The target is a STAS/SEC14 domain-containing protein from Bacteroidota.

Target sequence: MVTVERIKNAAGDIYAILSYEPNKNYLLMKWVGYSSEDEVKQASMKMIAWQQSEGVAKNCRVHVHDTKEIEGAWVGVVDWINNDMFPRCYQAGLRYNLSITSPDLFSKLSSVALQQQKSWQVPTILFESLVQAEHWISLHIKPL

Starting binder sequence: MTLLEFLEEILRDYGFEDALPEIREAFDEVLRTEKARELEFENDDHRIIVRLAASGGNIAVLVYVSRRRR

A model of the two together, with the target as the first chain:
């Protein structure tokens, strides 16, 4: 796992950590604490930029979001992610979006996510742990 | 690959091949009726929750994979 960037808000607090896992060829964003809609978009733009450059070069097909330490929900951003971010990342080779999500968070978010999901080019799978997500990756994604 | 093919592949990966007819029926029903469905499958090792919703001829699929309760 190689750290790409520790992403800070205006107060200087780290709210997201972007990393790349070369052994299983996935890009990881770990979200920590509260993030505004604008902060989520800014961090996501860094994922897009990485995917459009390093992601193409590495044939990276998977993004993983670790949301186990997140505070709150991203209801207002889901539409932008599905209609703007995912199409751009799909053109750069992204095929799967994985989320590490607690059962409690899944219960609170799933109906909103279903209502706003308008694209299936990049399907989302939710896992209870990173170990389970990495196992799925090992079955479906060729290593570098 | 279609969303249905993707969902079927996940179910096979975790040993739920016997559920494939049920998932195909649910997929068609949700598209036809636009009434959301939730399905749960569990075996010795894994639990999978599938949520399906459709609107305007588009379908959304959420899949949650967890370990079976001990």
């Amino acid at each position: 796992m190689v750290t790409v960037e520790r992403i800070k808000n205006a107060a200087g607090d780290i709210y997201a950590i972007l990393s790349y896992e070369p052994n299983k060829n996935y890009l990881l964003m770990k979200w920590v604490g509260y993030s505004s809609e604008d902060e989520v978009k800014q961090a996501s733009m860094k994922m897009i930029a990485w995917q459009q450059s390093e992601g193409v070069a590495k044939n990276c097909r998977v993004h993983v979001h670790d949301t186990k330490e997140i505070e709150g929900a991203w209801v207002g951003v889901v539409d932008w992610i599905n209609n703007d971010m995912f199409p751009r990342c799909y053109q750069a080779g992204l095929r799967y979006n994985l989320s590490i999500t607690s059962p409690d968070l899944f219960s609170k978010l799933s109906s909103v996510a279903l209502q706003q999901q308008k694209s299936w080019q990049v399907p989302t799978i939710l896992f209870e742990s990173l170990v389970q997500a990495e196992h799925w990756i090992s079955l479906h994604i060729k290593p570098l | 690959m279609t969303l249905l093919e993707f969902l079927e592949e996940i179910l096979r990966d975790y040993g739920f091949e016997d559920a494939l007819p049920e998932i195909r029926e649910a997929f068609d029903e949700v598209l036809r009726t636009e009434k959301a469905r939730e399905l749960e499958f569990e075996n010795d090792d894994h639990r999978i929750i599938v949520r399906l919703a459709a609107s305007g001829g588009n379908i959304a699929v959420l899949v949650y994979v967890s370990r079976r309760r001990r």

All structures and outcomes described here were computed, and none was measured in a laboratory.

## Candidate 1: position 46

Tyrosine in place of His46, on the binder's second strand, ranked worse than the starting design. Neither version could be placed on the target with confidence, so no contact explained the drop. The start remained the running best.

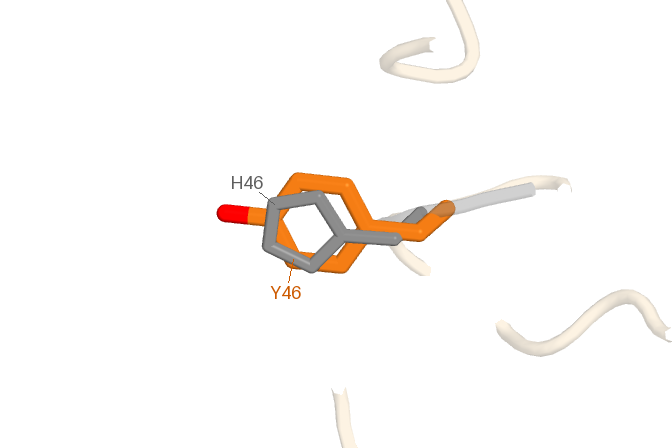
Tyrosine in place of His46, with the old side chain gray and the new one orange; target residues, blue in close-ups, are too distant to appear here. The close-ups each come from a single predicted structure, whose polar contacts are dashed; a bond that most other predictions lack is treated as absent in the text.

## Candidate 2: positions 3 and 61

Methionine in place of Leu3 on the binder's first helix and isoleucine in place of Val61 on its third strand left the ranking about level. Both swaps preserved hydrophobic character, the binding mode stayed uncertain, and neither was kept.

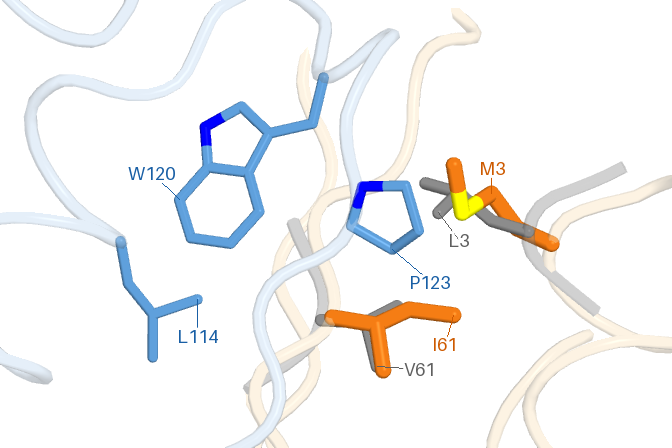
Methionine in place of Leu3 and isoleucine in place of Val61, with target Leu114, Trp120 and Pro123.

## Candidate 3: positions 3, 14, 53 and 62

The binder took phenylalanine in place of Leu3, arginine in place of both Tyr14 and Leu62, and isoleucine in place of Ala53, and it ranked lower. These helix and strand swaps produced no reliable interface to interpret.

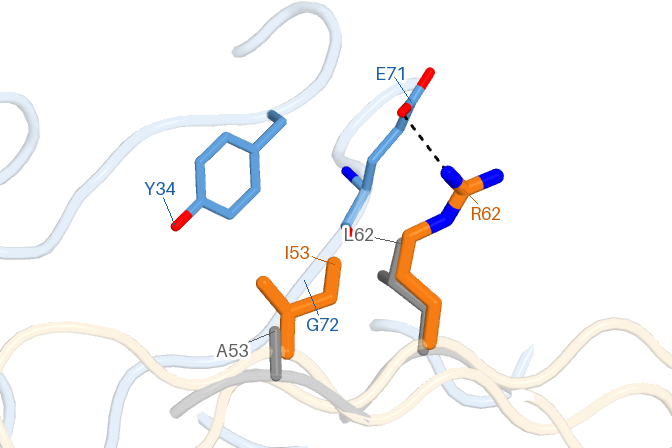
Arginine in place of Leu62 and isoleucine in place of Ala53, with the old binder overlaid on the new pose beside target Tyr34, Glu71 and Gly72.

## Candidate 4: positions 3, 55 and 60

Arginine in place of both Leu3 and Ser55, with valine in place of Ala60, came out far ahead in the prediction and became the running best. The binder now had a confident placement. Its Arg3 lay against target Trp120, and Val60, on the third strand, met target Leu114, while Arg55 found no consistent partner. Arginine can stack on aromatic rings and valine offers more hydrophobic surface than alanine, so either contact may have helped.

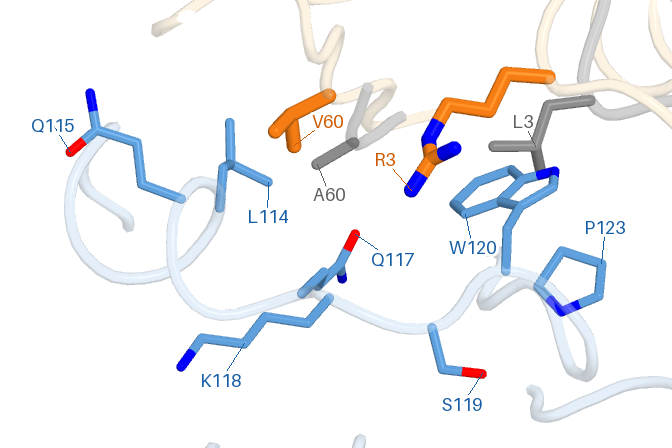
Valine in place of Ala60 and arginine in place of Leu3, with target residues including Leu114 and Trp120.

## Candidate 5: positions 9, 10, 13 and 62

Asparagine in place of Glu9, valine in place of Ile10, glutamate in place of Asp13 and isoleucine in place of Leu62 ranked far worse. The confident placement vanished. Previously, the three helix residues had engaged target Ile125, Trp136 and His140, with Asp13 hydrogen bonding to the last two, while Leu62 touched target Phe106, Leu114 and Leu126. The swaps were chemically mild, suggesting that side-chain length and shape mattered, though none could be blamed alone.

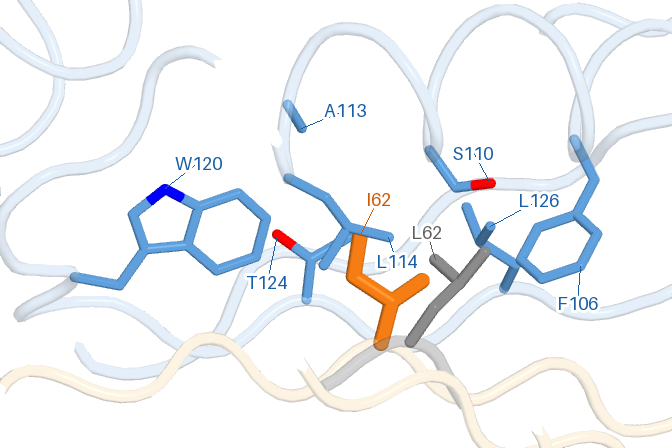
Isoleucine in place of Leu62, with target residues including Phe106, Leu114 and Leu126.

## Candidate 6: positions 1, 3, 6 and 14

With leucine in place of Met1, phenylalanine in place of Arg3, tyrosine in place of Phe6 and glutamate in place of Tyr14, the design was expected to be a much weaker binder. It no longer docked confidently. Binder Phe6 had nestled against target Trp120, Pro123 and Ile125, and the other three had each touched a target aromatic ring. Adding a hydroxyl and a negative charge to this largely nonpolar surface may have been costly.

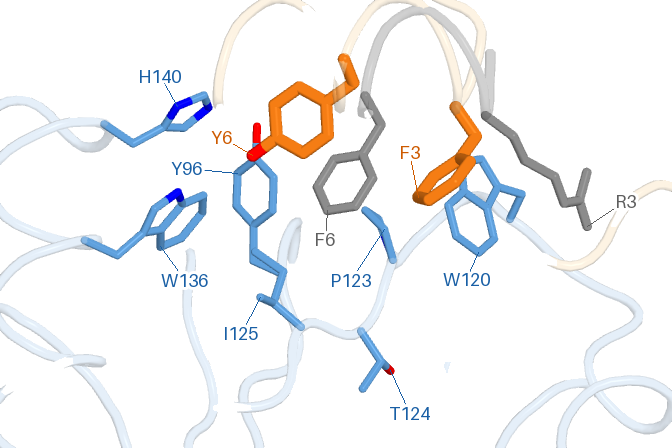
Tyrosine in place of Phe6 and phenylalanine in place of Arg3, overlaid on the earlier pose near target Trp120, Pro123 and Ile125.

## Candidate 7: position 61

Proline in place of Val61 was predicted to be helpful and was carried forward. Valine had only grazed target Trp120, whereas proline rested against it. Proline rings often pair well with aromatic faces, a plausible reason for the gain from this single swap, even though proline is usually awkward in strands.

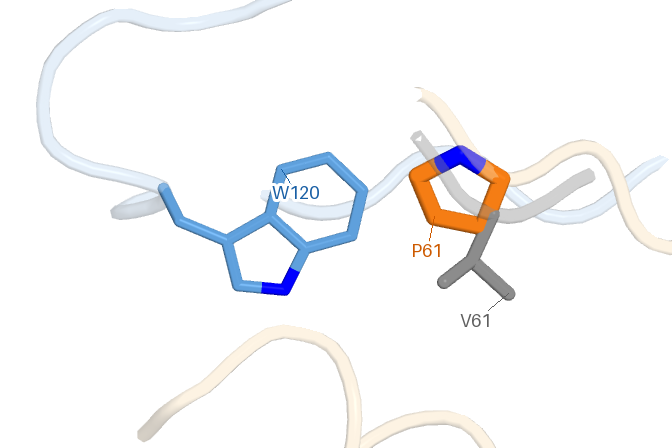
Proline in place of Val61, beside target Trp120.

## Candidate 8: positions 49 and 60

Threonine in place of Ile49 and methionine in place of Val60 ranked higher, giving a new running best. Threonine, well suited to strands, preserved the contact with target Phe106, and methionine kept target Leu114 but lost Gln116. Further along, binder Tyr64 gained contact with target Phe127, and the backbone of binder Arg67 bonded to target Glu128. A better-seated third strand may have outweighed a lost hydrogen bond between binder Glu9 and target His140.

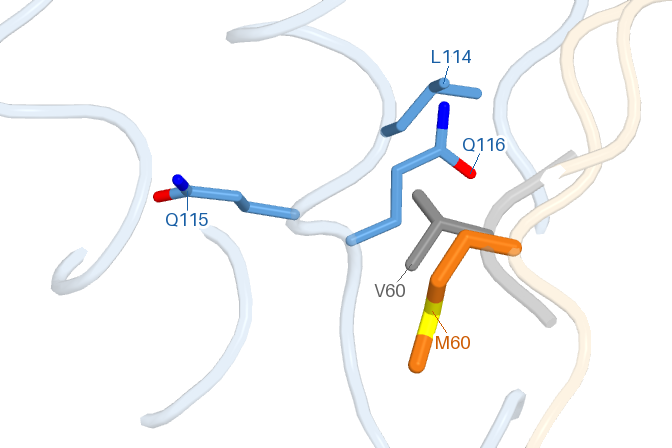
Methionine in place of Val60, with target Leu114, Gln115 and Gln116.

## Candidate 9: positions 3 and 55

Proline in place of Arg3 and asparagine in place of Arg55 fell behind in the prediction. Asn55 added hydrogen bonds to target Gln115 and Gln116, and Pro3 still touched target Trp120. However, Arg3's bond to the target's Gln117 backbone disappeared, as did binder Arg51's bond to the target's Phe106 backbone. The new bonds apparently did not make up for the losses.

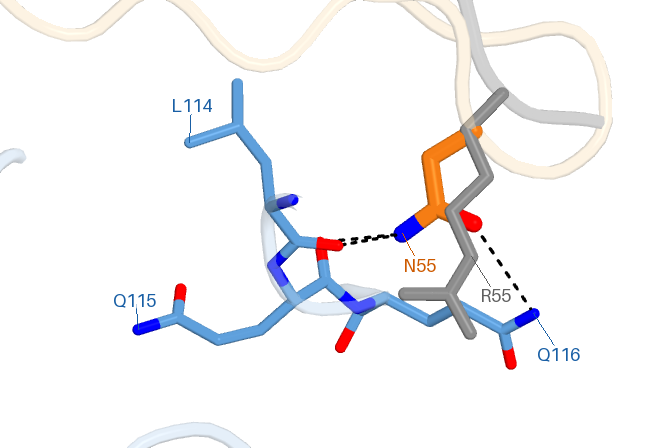
Asparagine in place of Arg55, with target Leu114, Gln115 and Gln116.

## Candidate 10: positions 1, 3, 46 and 51

Serine in place of Met1, proline in place of Arg3, tryptophan in place of His46 and lysine in place of Arg51 were together predicted to be harmful. Trp46 reached target His135, while Lys51 bonded to target Ser110 instead of the Phe106 backbone. Binder Asp13 lost its packing against target Trp136 and His140, as it also had in candidate 9. The shared proline may have shifted the helix, but it was never tested alone.

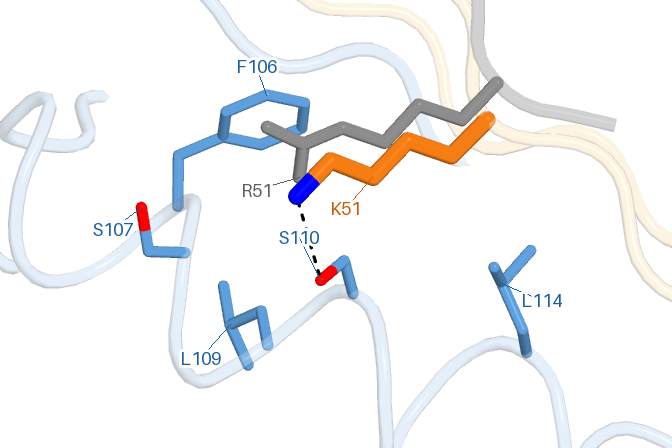
Lysine in place of Arg51, with target residues including Phe106 and Ser110.

## Candidate 11: positions 23, 31, 67 and 68

Leucine in place of Ile23, alanine in place of both Leu31 and Arg68, and aspartate in place of Arg67 ranked better, and all four joined the running best. Only position 67, at the end of the third strand, steadily contacted the target. Aspartate kept the backbone bond to target Glu128 and added a hydrogen bond to target Gln132, perhaps offsetting repulsion from that glutamate. The other swaps could have acted through the binder's own fold.

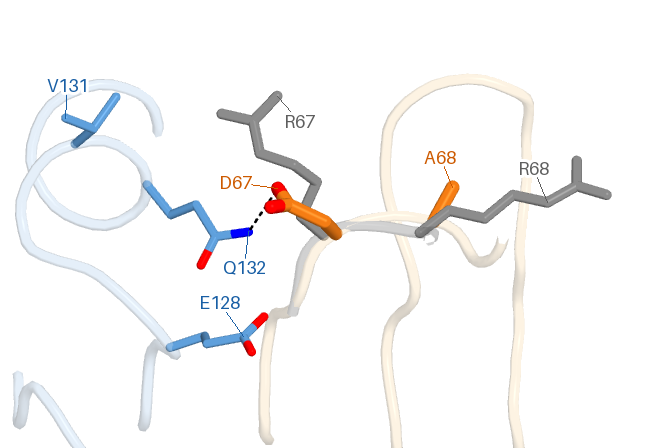
Aspartate in place of Arg67 and alanine in place of Arg68, with target Glu128, Val131 and Gln132.

## Candidate 12: position 13

Leucine in place of Asp13 lowered the ranking. It touched target Trp136 and Leu139 but could not reproduce aspartate's hydrogen bonds to target Trp136 and His140. This isolated swap suggested that those rings favored a polar partner for their nitrogens here.

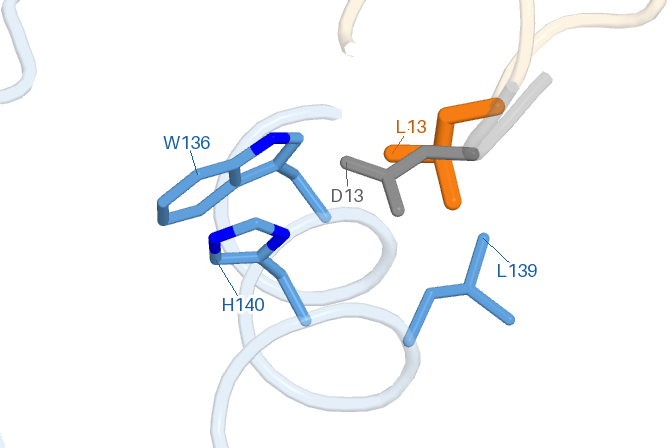
Leucine in place of Asp13, with target Trp136, Leu139 and His140.

## Candidate 13: positions 3, 9, 46 and 62

Glutamate in place of Arg3, histidine in place of Glu9, glycine in place of His46 and valine in place of Leu62 gave a binder expected to be weaker. Glu3 gained a hydrogen bond to target Trp120, but position 9 lost target His140, and the shorter Val62 no longer reached target Leu126. Either loss, or a flexible glycine in a strand, could have contributed.

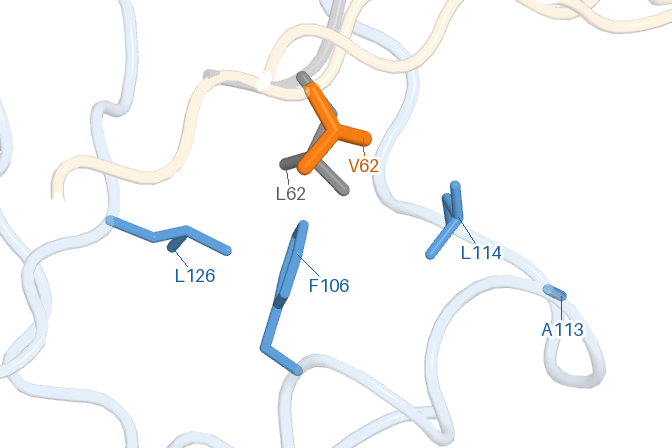
Valine in place of Leu62, with target Phe106, Ala113, Leu114 and Leu126.

## Candidate 14: positions 9 and 13

Aspartate in place of Glu9 and asparagine in place of Asp13 ranked worse. The shorter Asp9 only brushed target His140, and Asn13 bonded to that histidine but not to target Trp136. Binder Ile10 also lost target Ile125 and Trp136, suggesting a less snug helix.

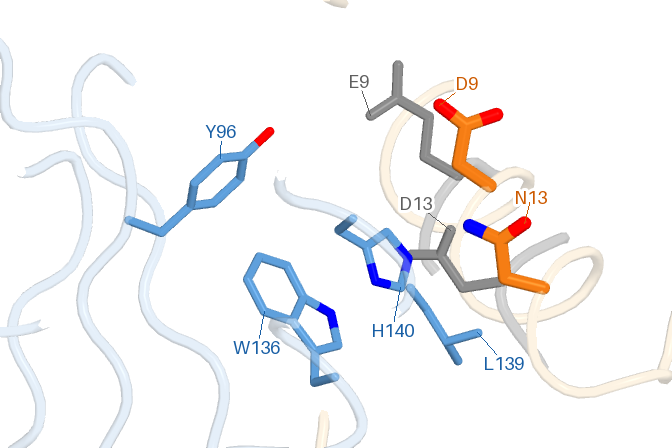
Asparagine in place of Asp13 and aspartate in place of Glu9, with target residues including Trp136 and His140.

## Candidate 15: positions 13 and 65

Tyrosine in place of Asp13 and isoleucine in place of Val65 came out far behind in the prediction. Ile65 retained valine's backbone bonds to target Leu126 and Glu128. Tyr13 bonded to target His135 instead of Trp136 and His140, and neighboring binder residues lost hydrophobic contacts. The bulky tyrosine was therefore the likelier cause, though it was not isolated.

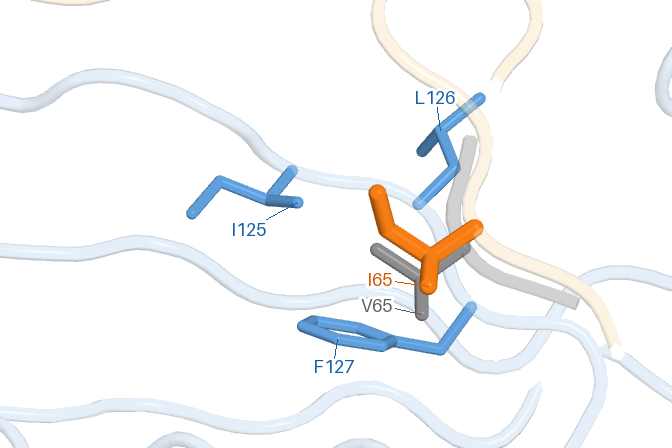
Isoleucine in place of Val65, with target Ile125, Leu126 and Phe127.

## Candidate 16: positions 13 and 67

Histidine in place of Asp13 and threonine in place of Asp67 ranked lower. Thr67 kept the existing hydrogen bonds and removed the like charge beside target Glu128. His13, however, leaned on target Leu139 and His140 without aspartate's hydrogen bonds, again pointing to position 13.

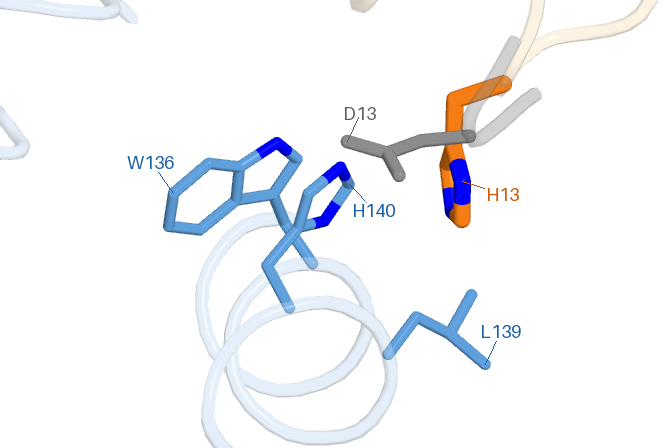
Histidine in place of Asp13, with target Trp136, Leu139 and His140.

## Candidate 17: positions 56, 61 and 62

Serine in place of Gly56, with isoleucine in place of both Pro61 and Leu62, was predicted to be harmful. Ser56, in a loop, made no lasting contact. Ile61 still met target Trp120 and Ile62 touched more of the target, so the contacts did not readily explain the decline. Losing the helpful proline, or binder Arg51's bond to the target's Phe106 backbone, may have mattered.

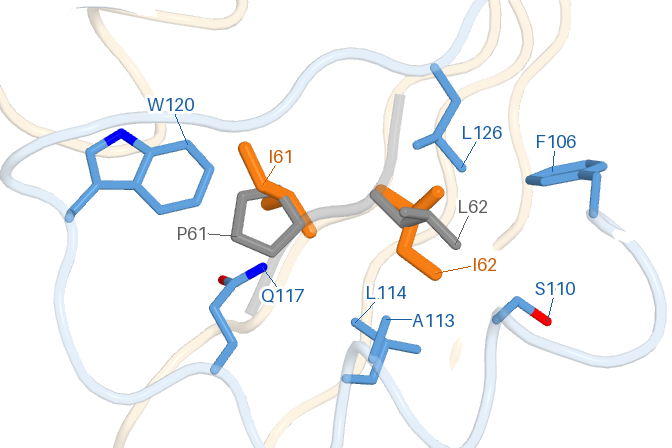
Isoleucine in place of Leu62 and Pro61, with target residues including Phe106, Trp120 and Leu126.

## Candidate 18: position 55

Methionine in place of Arg55 was predicted to be harmless but no real gain, and was not kept. Arginine had skimmed target Gln116, whereas methionine lay against target Gln115. Extra contact with this polar loop seemed to add little.

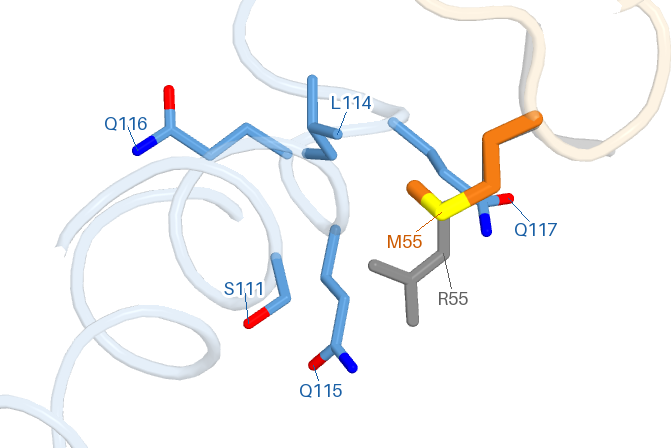
Methionine in place of Arg55, with target residues including Gln115 and Gln116.

## What the predictions favored

Candidate 11 was the overall best, ranking far above the start and carrying the swaps retained from candidates 4, 7 and 8.

Final binder sequence: MTRLEFLEEILRDYGFEDALPELREAFDEVARTEKARELEFENDDHRITVRLAARGGNIMPLVYVSDARR

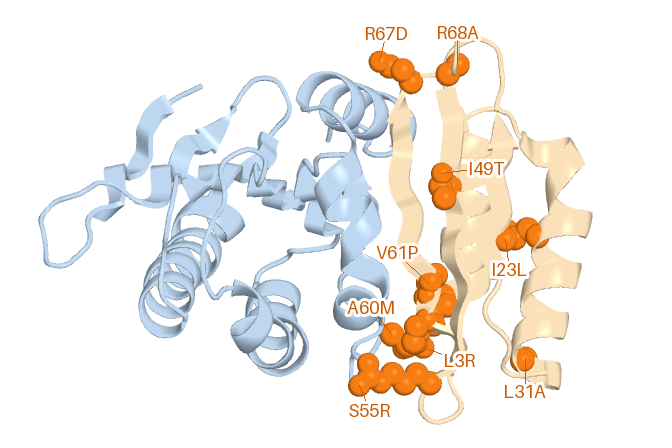
The final complex, with the target pale blue, the binder pale orange and side chains that differ from the start as orange spheres.

The predictions favored a binder strand pairing with the target's own, through backbone bonds from Val63 and Val65 to target Leu126 and Glu128. Alongside it, binder Thr49, Arg51, Leu62 and Tyr64 gathered around target Phe106, Met60 lay against target Gln115 and Gln116, and a small polar residue at position 67 bonded to target Gln132. Target Trp120 was best served by proline at binder position 61, accompanied by Arg3 and the aromatic Phe6.

On the binder's first helix, the favored pattern was hydrophobic Ile10 and aromatic Tyr14 against target Trp136, Glu9 reaching target His140, and Asp13 hydrogen bonding to both rings. The clearest thing to avoid was replacing that aspartate, since every candidate that did so ranked lower. Changes to Leu62 or Glu9, and proline at position 3, also fared poorly, though only ever alongside other swaps.